The target is the N-glycosylase/DNA lyase OGG1 from Arabidopsis thaliana.

Its sequence: MKRPRPTSQPSISSTVKPPLSPPVTPILKQKLHRTGTPKWFPLKLTHTELTLPLTFPTGQTFRWKKTGAIQYSGTIGPHLVSLRQRPGDDAVSYCVHCSTSPKSAELALLDFLNAEISLAELWSDFSKKDPRFGELARHLRGARVLRQDPLECLIQFLCSSNNNIARITKMVDFVSSLGLHLGDIDGFEFHQFPSLDRLSRVSEEEFRKAGFGYRAKYITGTVNALQAKPGGGNEWLLSLRKVELQEAVAALCTLPGVGPKVAACIALFSLDQHSAIPVDTHVWQIATNYLLPDLAGAKLTPKLHGRVAEAFVSKYGEYAGWAQTLLFIAELPAQKTLLQSFSQPINKLDESAEVNETSCDTLKP

The starting nanobody, numbered sequentially rather than by an antibody scheme: QVQLVESGGGLVQPGGSLRLSCAASGFTFSSYEMTWVRQAPGKGPEWIATIITAGATMYDDSTEGRFTISRDNAKNTLYLQMTSLKPEDTALYYCARQGDSEFDDWESFDVRGPGTQVTVSS

Predicted structure:
Amino acid sequence: MKRPRPTSQPSISSTVKPPLSPPVTPILKQKLHRTGTPKWFPLKLTHTELTLPLTFPTGQTFRWKKTGAIQYSGTIGPHLVSLRQRPGDDAVSYCVHCSTSPKSAELALLDFLNAEISLAELWSDFSKKDPRFGELARHLRGARVLRQDPLECLIQFLCSSNNNIARITKMVDFVSSLGLHLGDIDGFEFHQFPSLDRLSRVSEEEFRKAGFGYRAKYITGTVNALQAKPGGGNEWLLSLRKVELQEAVAALCTLPGVGPKVAACIALFSLDQHSAIPVDTHVWQIATNYLLPDLAGAKLTPKLHGRVAEAFVSKYGEYAGWAQTLLFIAELPAQKTLLQSFSQPINKLDESAEVNETSCDTLKP
Amino acid sequence: QVQLVESGGGLVQPGGSLRLSCAASGFTFSSYEMTWVRQAPGKGPEWIATIITAGATMYDDSTEGRFTISRDNAKNTLYLQMTSLKPEDTALYYCARQGDSEFDDWESFDVRGPGTQVTVSS
Repeated sequence: MKRPRPTSQPSISSTVKPPLSPPVTPILKQKLHRTGTPKWFPLKLTHTELTLPLTFPTGQTFRWKKTGAIQYSGTIGPHLVSLRQRPGDDAVSYCVHCSTSPKSAELALLDFLNAEISLAELWSDFSKKDPRFGELARHLRGARVLRQDPLECLIQFLCSSNNNIARITKMVDFVSSLGLHLGDIDGFEFHQFPSLDRLSRVSEEEFRKAGFGYRAKYITGTVNALQAKPGGGNEWLLSLRKVELQEAVAALCTLPGVGPKVAACIALFSLDQHSAIPVDTHVWQIATNYLLPDLAGAKLTPKLHGRVAEAFVSKYGEYAGWAQTLLFIAELPAQKTLLQSFSQPINKLDESAEVNETSCDTLKP
Repeated sequence: QVQLVESGGGLVQPGGSLRLSCAASGFTFSSYEMTWVRQAPGKGPEWIATIITAGATMYDDSTEGRFTISRDNAKNTLYLQMTSLKPEDTALYYCARQGDSEFDDWESFDVRGPGTQVTVSS
């Protein structure tokens, strides 16, 4: 029989318990503070370190929403936060709509953004190794790799198989609705991501009725496999941050619906595996254009997946996954259009920017 | 030969209705998730709705409540019933078959038709 962990006192001071218990905090034991008119504070990240449209709507997360012309909102654990980037401001600003405490929300946000990793330093290094990276980076600054909760990242990417971003987002919204409602912003509902236990109470049939198709069996199967892990599935997932990439990928691939590409996504976006390369047909084209031109025209095979990953790591080093992420973003339709526009005159863009700034409030009915 | 052919497009006034059809051949239609996508001039593809093999549906927010996706597996036909049409619905409408590879591309469709034009104007 499993007993609830004693979480009646989240400790900000020194820990009094061995690391045996900390991966899960029951929602019912934490008090949430909600703010109707939140204040905005500067986050110590400039536009070159974080650009919201190059970070959030790019397929590494499906739980953040554009909630204004210059604003994105999402949840991190029990914290509901918004980020905005005003024209002319150097720093990105944040506000907290719901949290266990304002300080806990800020710390969670900085951790989620990988804020201790300097993009300026990485991109300077990548640009020395590849001048083409330098050209792209000049126009696409601030494309960060997020540090997501491993369970949350895993479930999101189980939804991604043979799927498009809009549909994935609808599926992830359904999963999110299983968690605690934290608030509404700009007509969007925001929920704390459901616990593994909450997920275990949703049947394959319920997921199928919600439109998940064959992915329903992967989600329920993975949830069951995680619940069977010693110490719990969340602790098992977190432990993969401390092993070598190849071991982490092999472990993830034991889960239903997790193939090499999905495993690399989870590793890169949640497990601190900064050299992981999620290889798909787009990344294959980038690799044959940039790194392996003698393989142009060849078909992607399982052995060539390893060759692609090795080529990226050989070229860019320990943070090759961050370099690959920018190169992938540059191939998205919106960014391709932007990059082409730098070779042509751009008309009358300044007048619309002023109107948008006055309409970007955080509260909606 | 795998093939999808859309029909039923045309010119319609705002507030009007159209029913699009997509005839499928060359594959086991009932085994695949099927999708409607539209593309307006100068814009990228926009997902509208998907129907899975068991019949459950998902819709993009802008079309939910106005459009209905359905399938007739006996006739190998996918449908999109559109009502309350707006000028913003003007686009080339494609039906598409979802791919089945674990190597996901963000465009997950391995087969799509040539499309049928829907024009909503007074």

All structures and binding effects here are computed estimates that still need experimental confirmation.

Consider A56→S/W106→E. Relative to the start, predicted affinity is neither raised nor lowered. In CDR2, serine keeps alanine's contact with target K209 and adds a hydrogen bond to the backbone of target R208. In CDR3, tryptophan rests against target I168, whereas glutamate finds no steady partner. The effects may cancel, or both may be small. We keep the starting design.

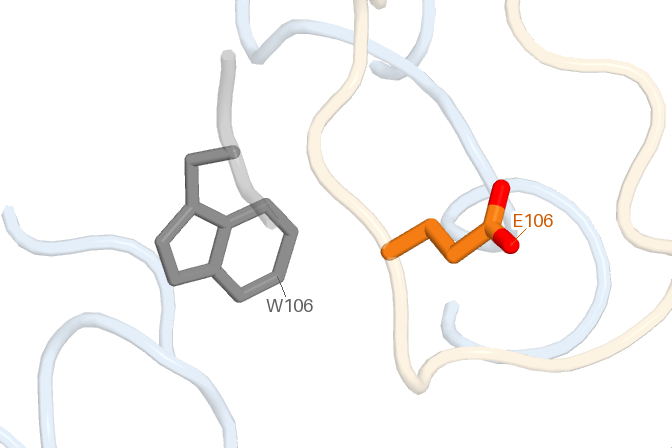
W106→E, with the old binder overlaid on the new pose, the old side chain gray and the new orange; target residues, otherwise blue, are too distant to appear. Dashes in these pictures mark polar contacts in a single prediction; the discussion ignores those that don't recur across predictions.

Summary for E33→Q/A56→D: a large predicted setback. E33, in CDR1, forms salt bridges with target R167 and R215, and the variant cannot be placed on the target with confidence. Losing that charge pairing is a plausible cause, but we cannot separate it from replacing the alanine beside target K209.

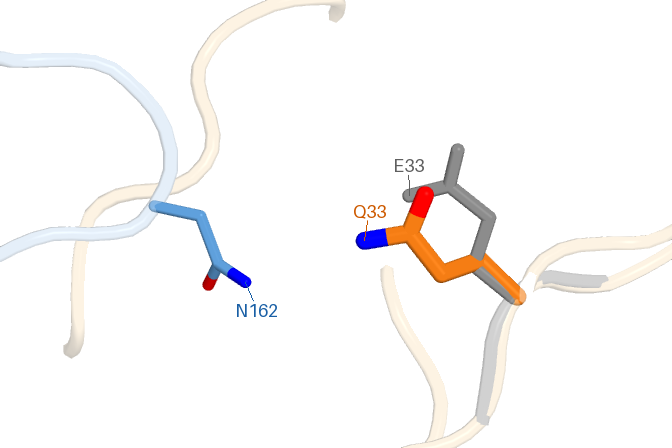
E33→Q and target N162, with the old binder overlaid on the new pose.

Now D100→N/S108→E, and its predicted consequence for complex formation: a gain. In CDR3, position 100 goes from grazing target N162 to grazing Y214 as well. Position 108, previously without a steady partner, now lies against target N163 and N164, and the pose shifts. Either substitution could be responsible, and both enter the running best.

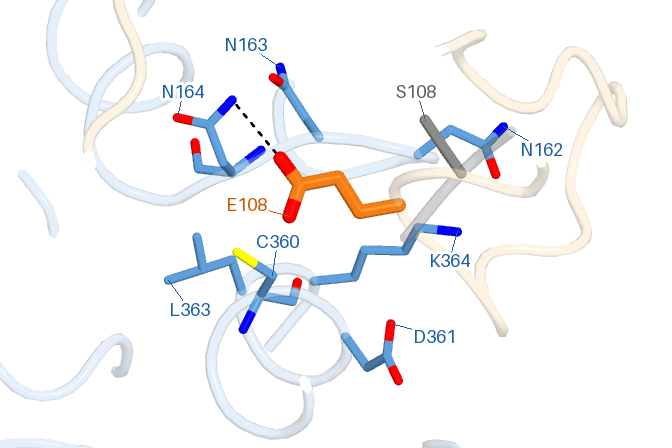
S108→E, near target N162, N163 and N164.

Consider E108→S. Relative to the running best, predicted affinity is about unchanged. The restored serine only brushes target N162, N163 and L363, so glutamate's closer packing seems dispensable. This variant differs from the start only by D100→N, which points to that substitution as the source of the earlier gain. The running best keeps E108.

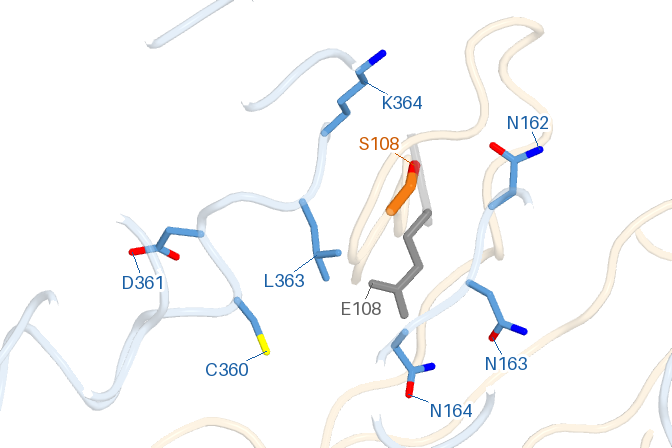
E108→S, near target N162, N163, N164 and L363.

Summary for E108→P: a large predicted improvement. Where glutamate meets target N163 and N164, proline sits against N162 and N163. As the pose shifts, binder Q98 gains a hydrogen bond to target N163, and binder F103 reaches target L300 and T301. Proline restricts the backbone, so it may hold CDR3 in a suitable shape as neither serine nor glutamate can. We carry P108 forward.

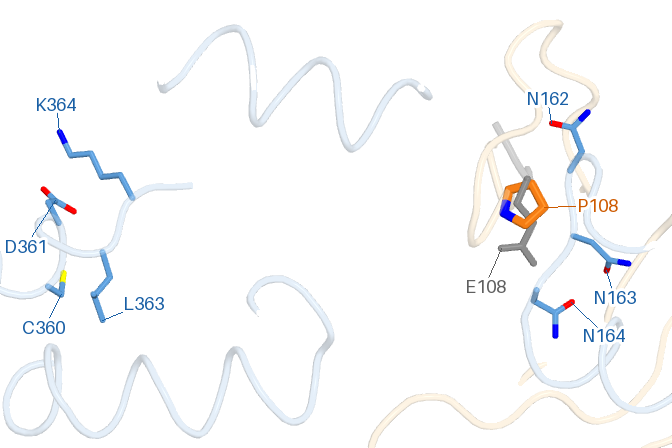
E108→P, near target N162, N163 and N164.

For D104→R, the computed consequence for binding is a loss. This CDR3 aspartate lies against target S161 and V262, with its backbone hydrogen-bonded to K261. Arginine instead contacts target N162, L300, T301 and P302, while binder F103 loses its hold on L300 and T301. A long, positive side chain may fit poorly near the target's lysine and rearrange the loop.

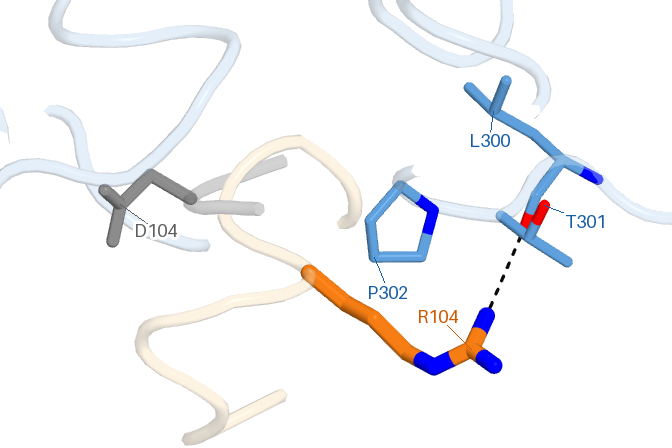
D104→R and target L300, T301 and P302, with the old binder overlaid on the new pose.

Consider Y59→E. Modelled affinity stays about level with the running best. This CDR2 position hydrogen-bonds to target K170 through its backbone, which glutamate does too, probably explaining the tolerance. Binder E64 loses its salt bridge to that lysine without evident cost. We keep Y59.

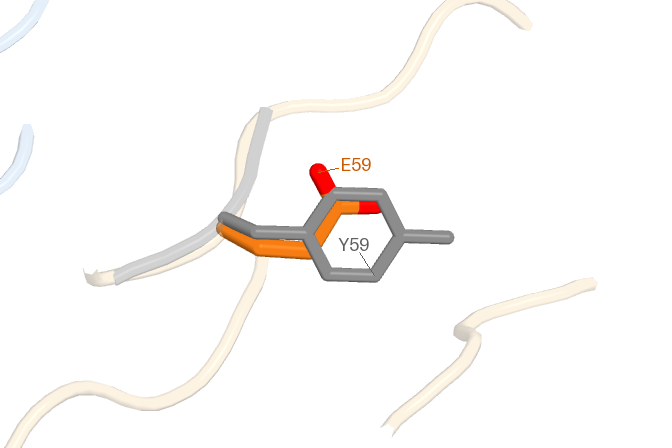
Y59→E, with no target residue close enough to be drawn.

Summary for N100→T: a predicted setback. Both residues only skim target N162, and threonine also brushes Y214, so local contacts explain little. The pose shifts, and binder Y59, Q98 and F103 lose contacts with target K170, N163 and L300, respectively. Threonine branches next to the backbone, which may disturb the loop.

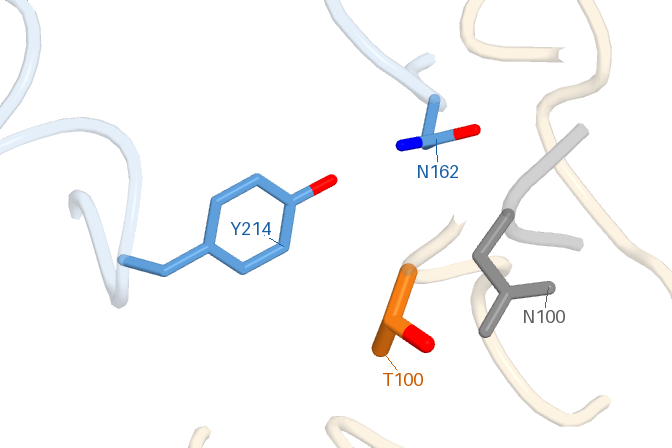
N100→T, near target N162 and Y214.

With N100→H, the expected effect on complex formation is no real difference. Histidine lies against target Y214 and hydrogen-bonds to it, which asparagine does not. However, binder W106 loses a backbone hydrogen bond to target D280, and binder E107 loses contact with target N164, perhaps offsetting that addition. N100 stays.

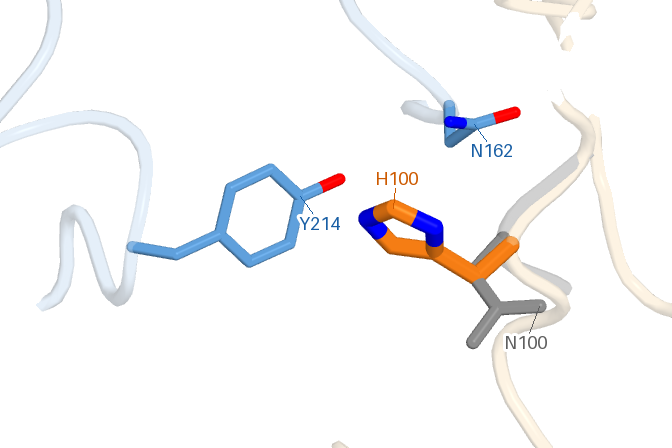
N100→H, near target N162 and Y214.

Consider I52→Q. Relative to the running best, predicted affinity is sharply lowered. In CDR2, isoleucine rests on target G213. Glutamine moves to target G211 and hydrogen-bonds to its backbone, while the pose shifts and binder Q98 and F103 lose contacts. Glycine leaves the target backbone exposed, and a compact nonpolar group seems to cover it better than a longer polar one.

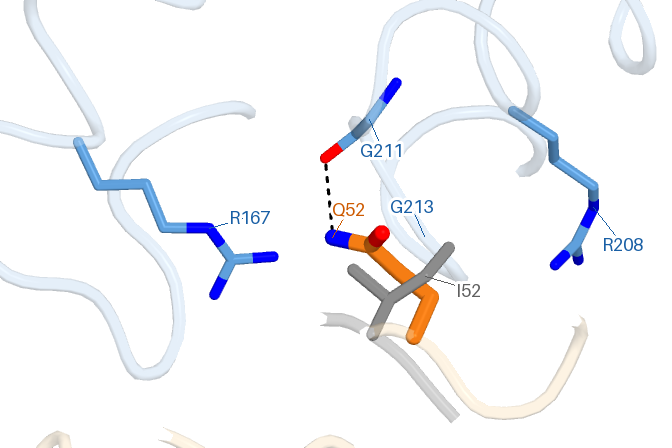
I52→Q, near target R167, R208, G211 and G213.

Summary for I52→V: a slight predicted improvement. Valine keeps the contact with target G213 and remains branched and nonpolar, with one carbon fewer. It may fit a little more easily, though the contacts reveal no difference. V52 joins the running best.

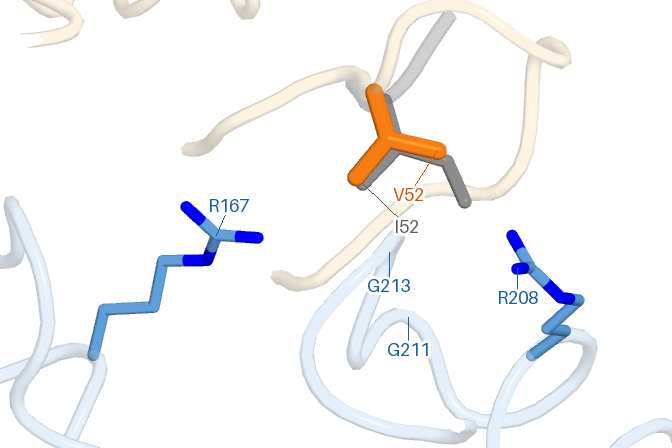
I52→V, near target R167, R208, G211 and G213.

Take E107→K, and its modelled consequence for binding: essentially no difference. This CDR3 glutamate pairs its backbone with that of target N163, but sits near the similarly charged target D361. Lysine removes that repulsion and touches target T362, yet the backbone bond goes, as does binder F103's packing against target L300, T301 and P302. These changes may balance, and we keep E107.

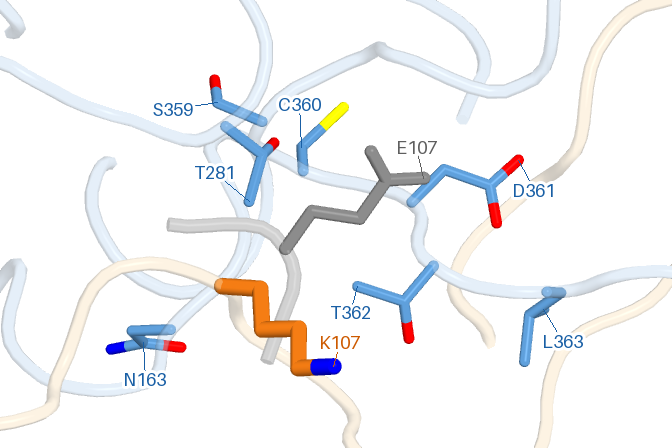
E107→K, near target N163, D361 and T362.

Consider S101→T. Computed affinity is lower than for the running best. Both residues hydrogen-bond to target N162 through the CDR3 backbone, but the pose shifts and binder F103 leaves target L300, T301 and P302. The extra methyl may strain the loop. Since the previous variant loses the same packing without penalty, that loss is an incomplete explanation.

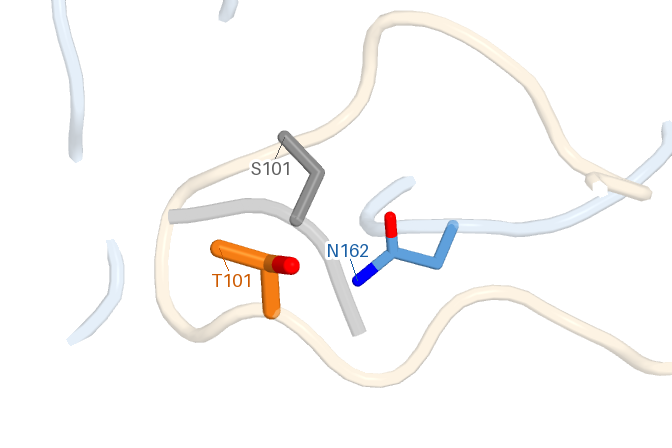
S101→T and target N162, with the old binder overlaid on the new pose.

Summary for T50→Q: a setback in predicted binding. In CDR2, glutamine keeps threonine's contact with target R167 and adds a hydrogen bond to it, while binder P108 loses touch with target N164. Accommodating the longer, more flexible side chain may cost more than the bond returns.

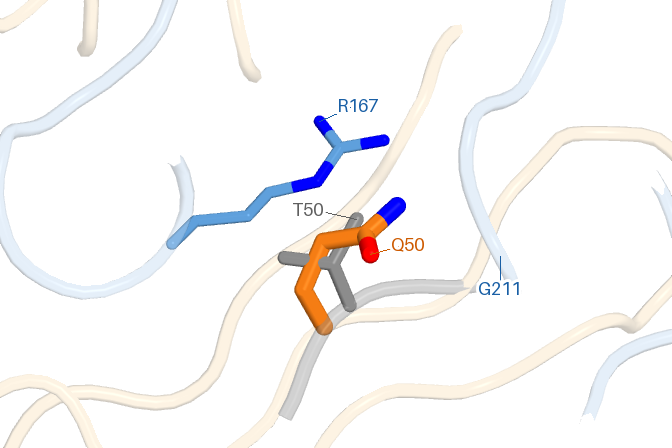
T50→Q, near target R167 and G211.

The best design overall carries I52→V/D100→N/S108→P. It is predicted to bind far better than the start, with a confidently modelled interface.

Its sequence: QVQLVESGGGLVQPGGSLRLSCAASGFTFSSYEMTWVRQAPGKGPEWIATIVTAGATMYDDSTEGRFTISRDNAKNTLYLQMTSLKPEDTALYYCARQGNSEFDDWEPFDVRGPGTQVTVSS

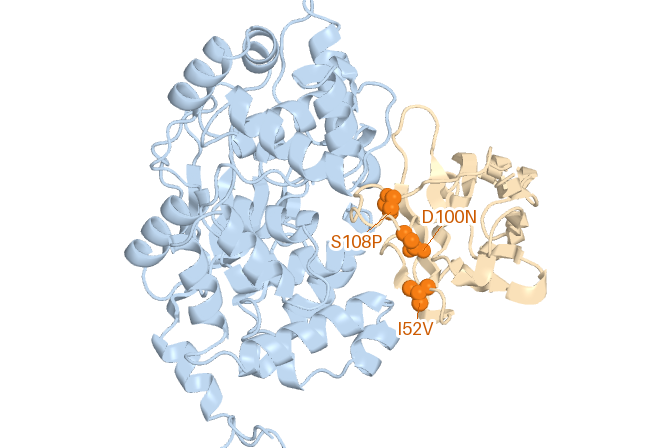
The final complex, with the target pale blue, the binder pale orange and the side chains that differ from the start as orange spheres.

So what does this target want? The predictions favor a binder that meets its positive residues with acids: E33 against target R167 and R215, and framework D61 and E64 against target K170, although the E64 bridge appears dispensable. Binder W47 and M58, untested here, supply packing around that lysine. Nearby, compact side chains are preferred, with threonine at 50 and nonpolar valine, or nearly as well isoleucine, at 52.

In CDR3, the predictions favor proline at 108, against the target's asparagines N162 to N164, along with asparagine or histidine at 100, serine at 101 and aspartate at 104. This loop binds extensively through its backbone, while its aromatic F103 and W106 lie against the target around L300 and H282, respectively. The models argue against threonine at 100 or 101, arginine at 104, glutamine at 50 or 52, and the pair E33→Q/A56→D. Overall, they seem to reward loop shape and a compact fit more than an extra hydrogen bond.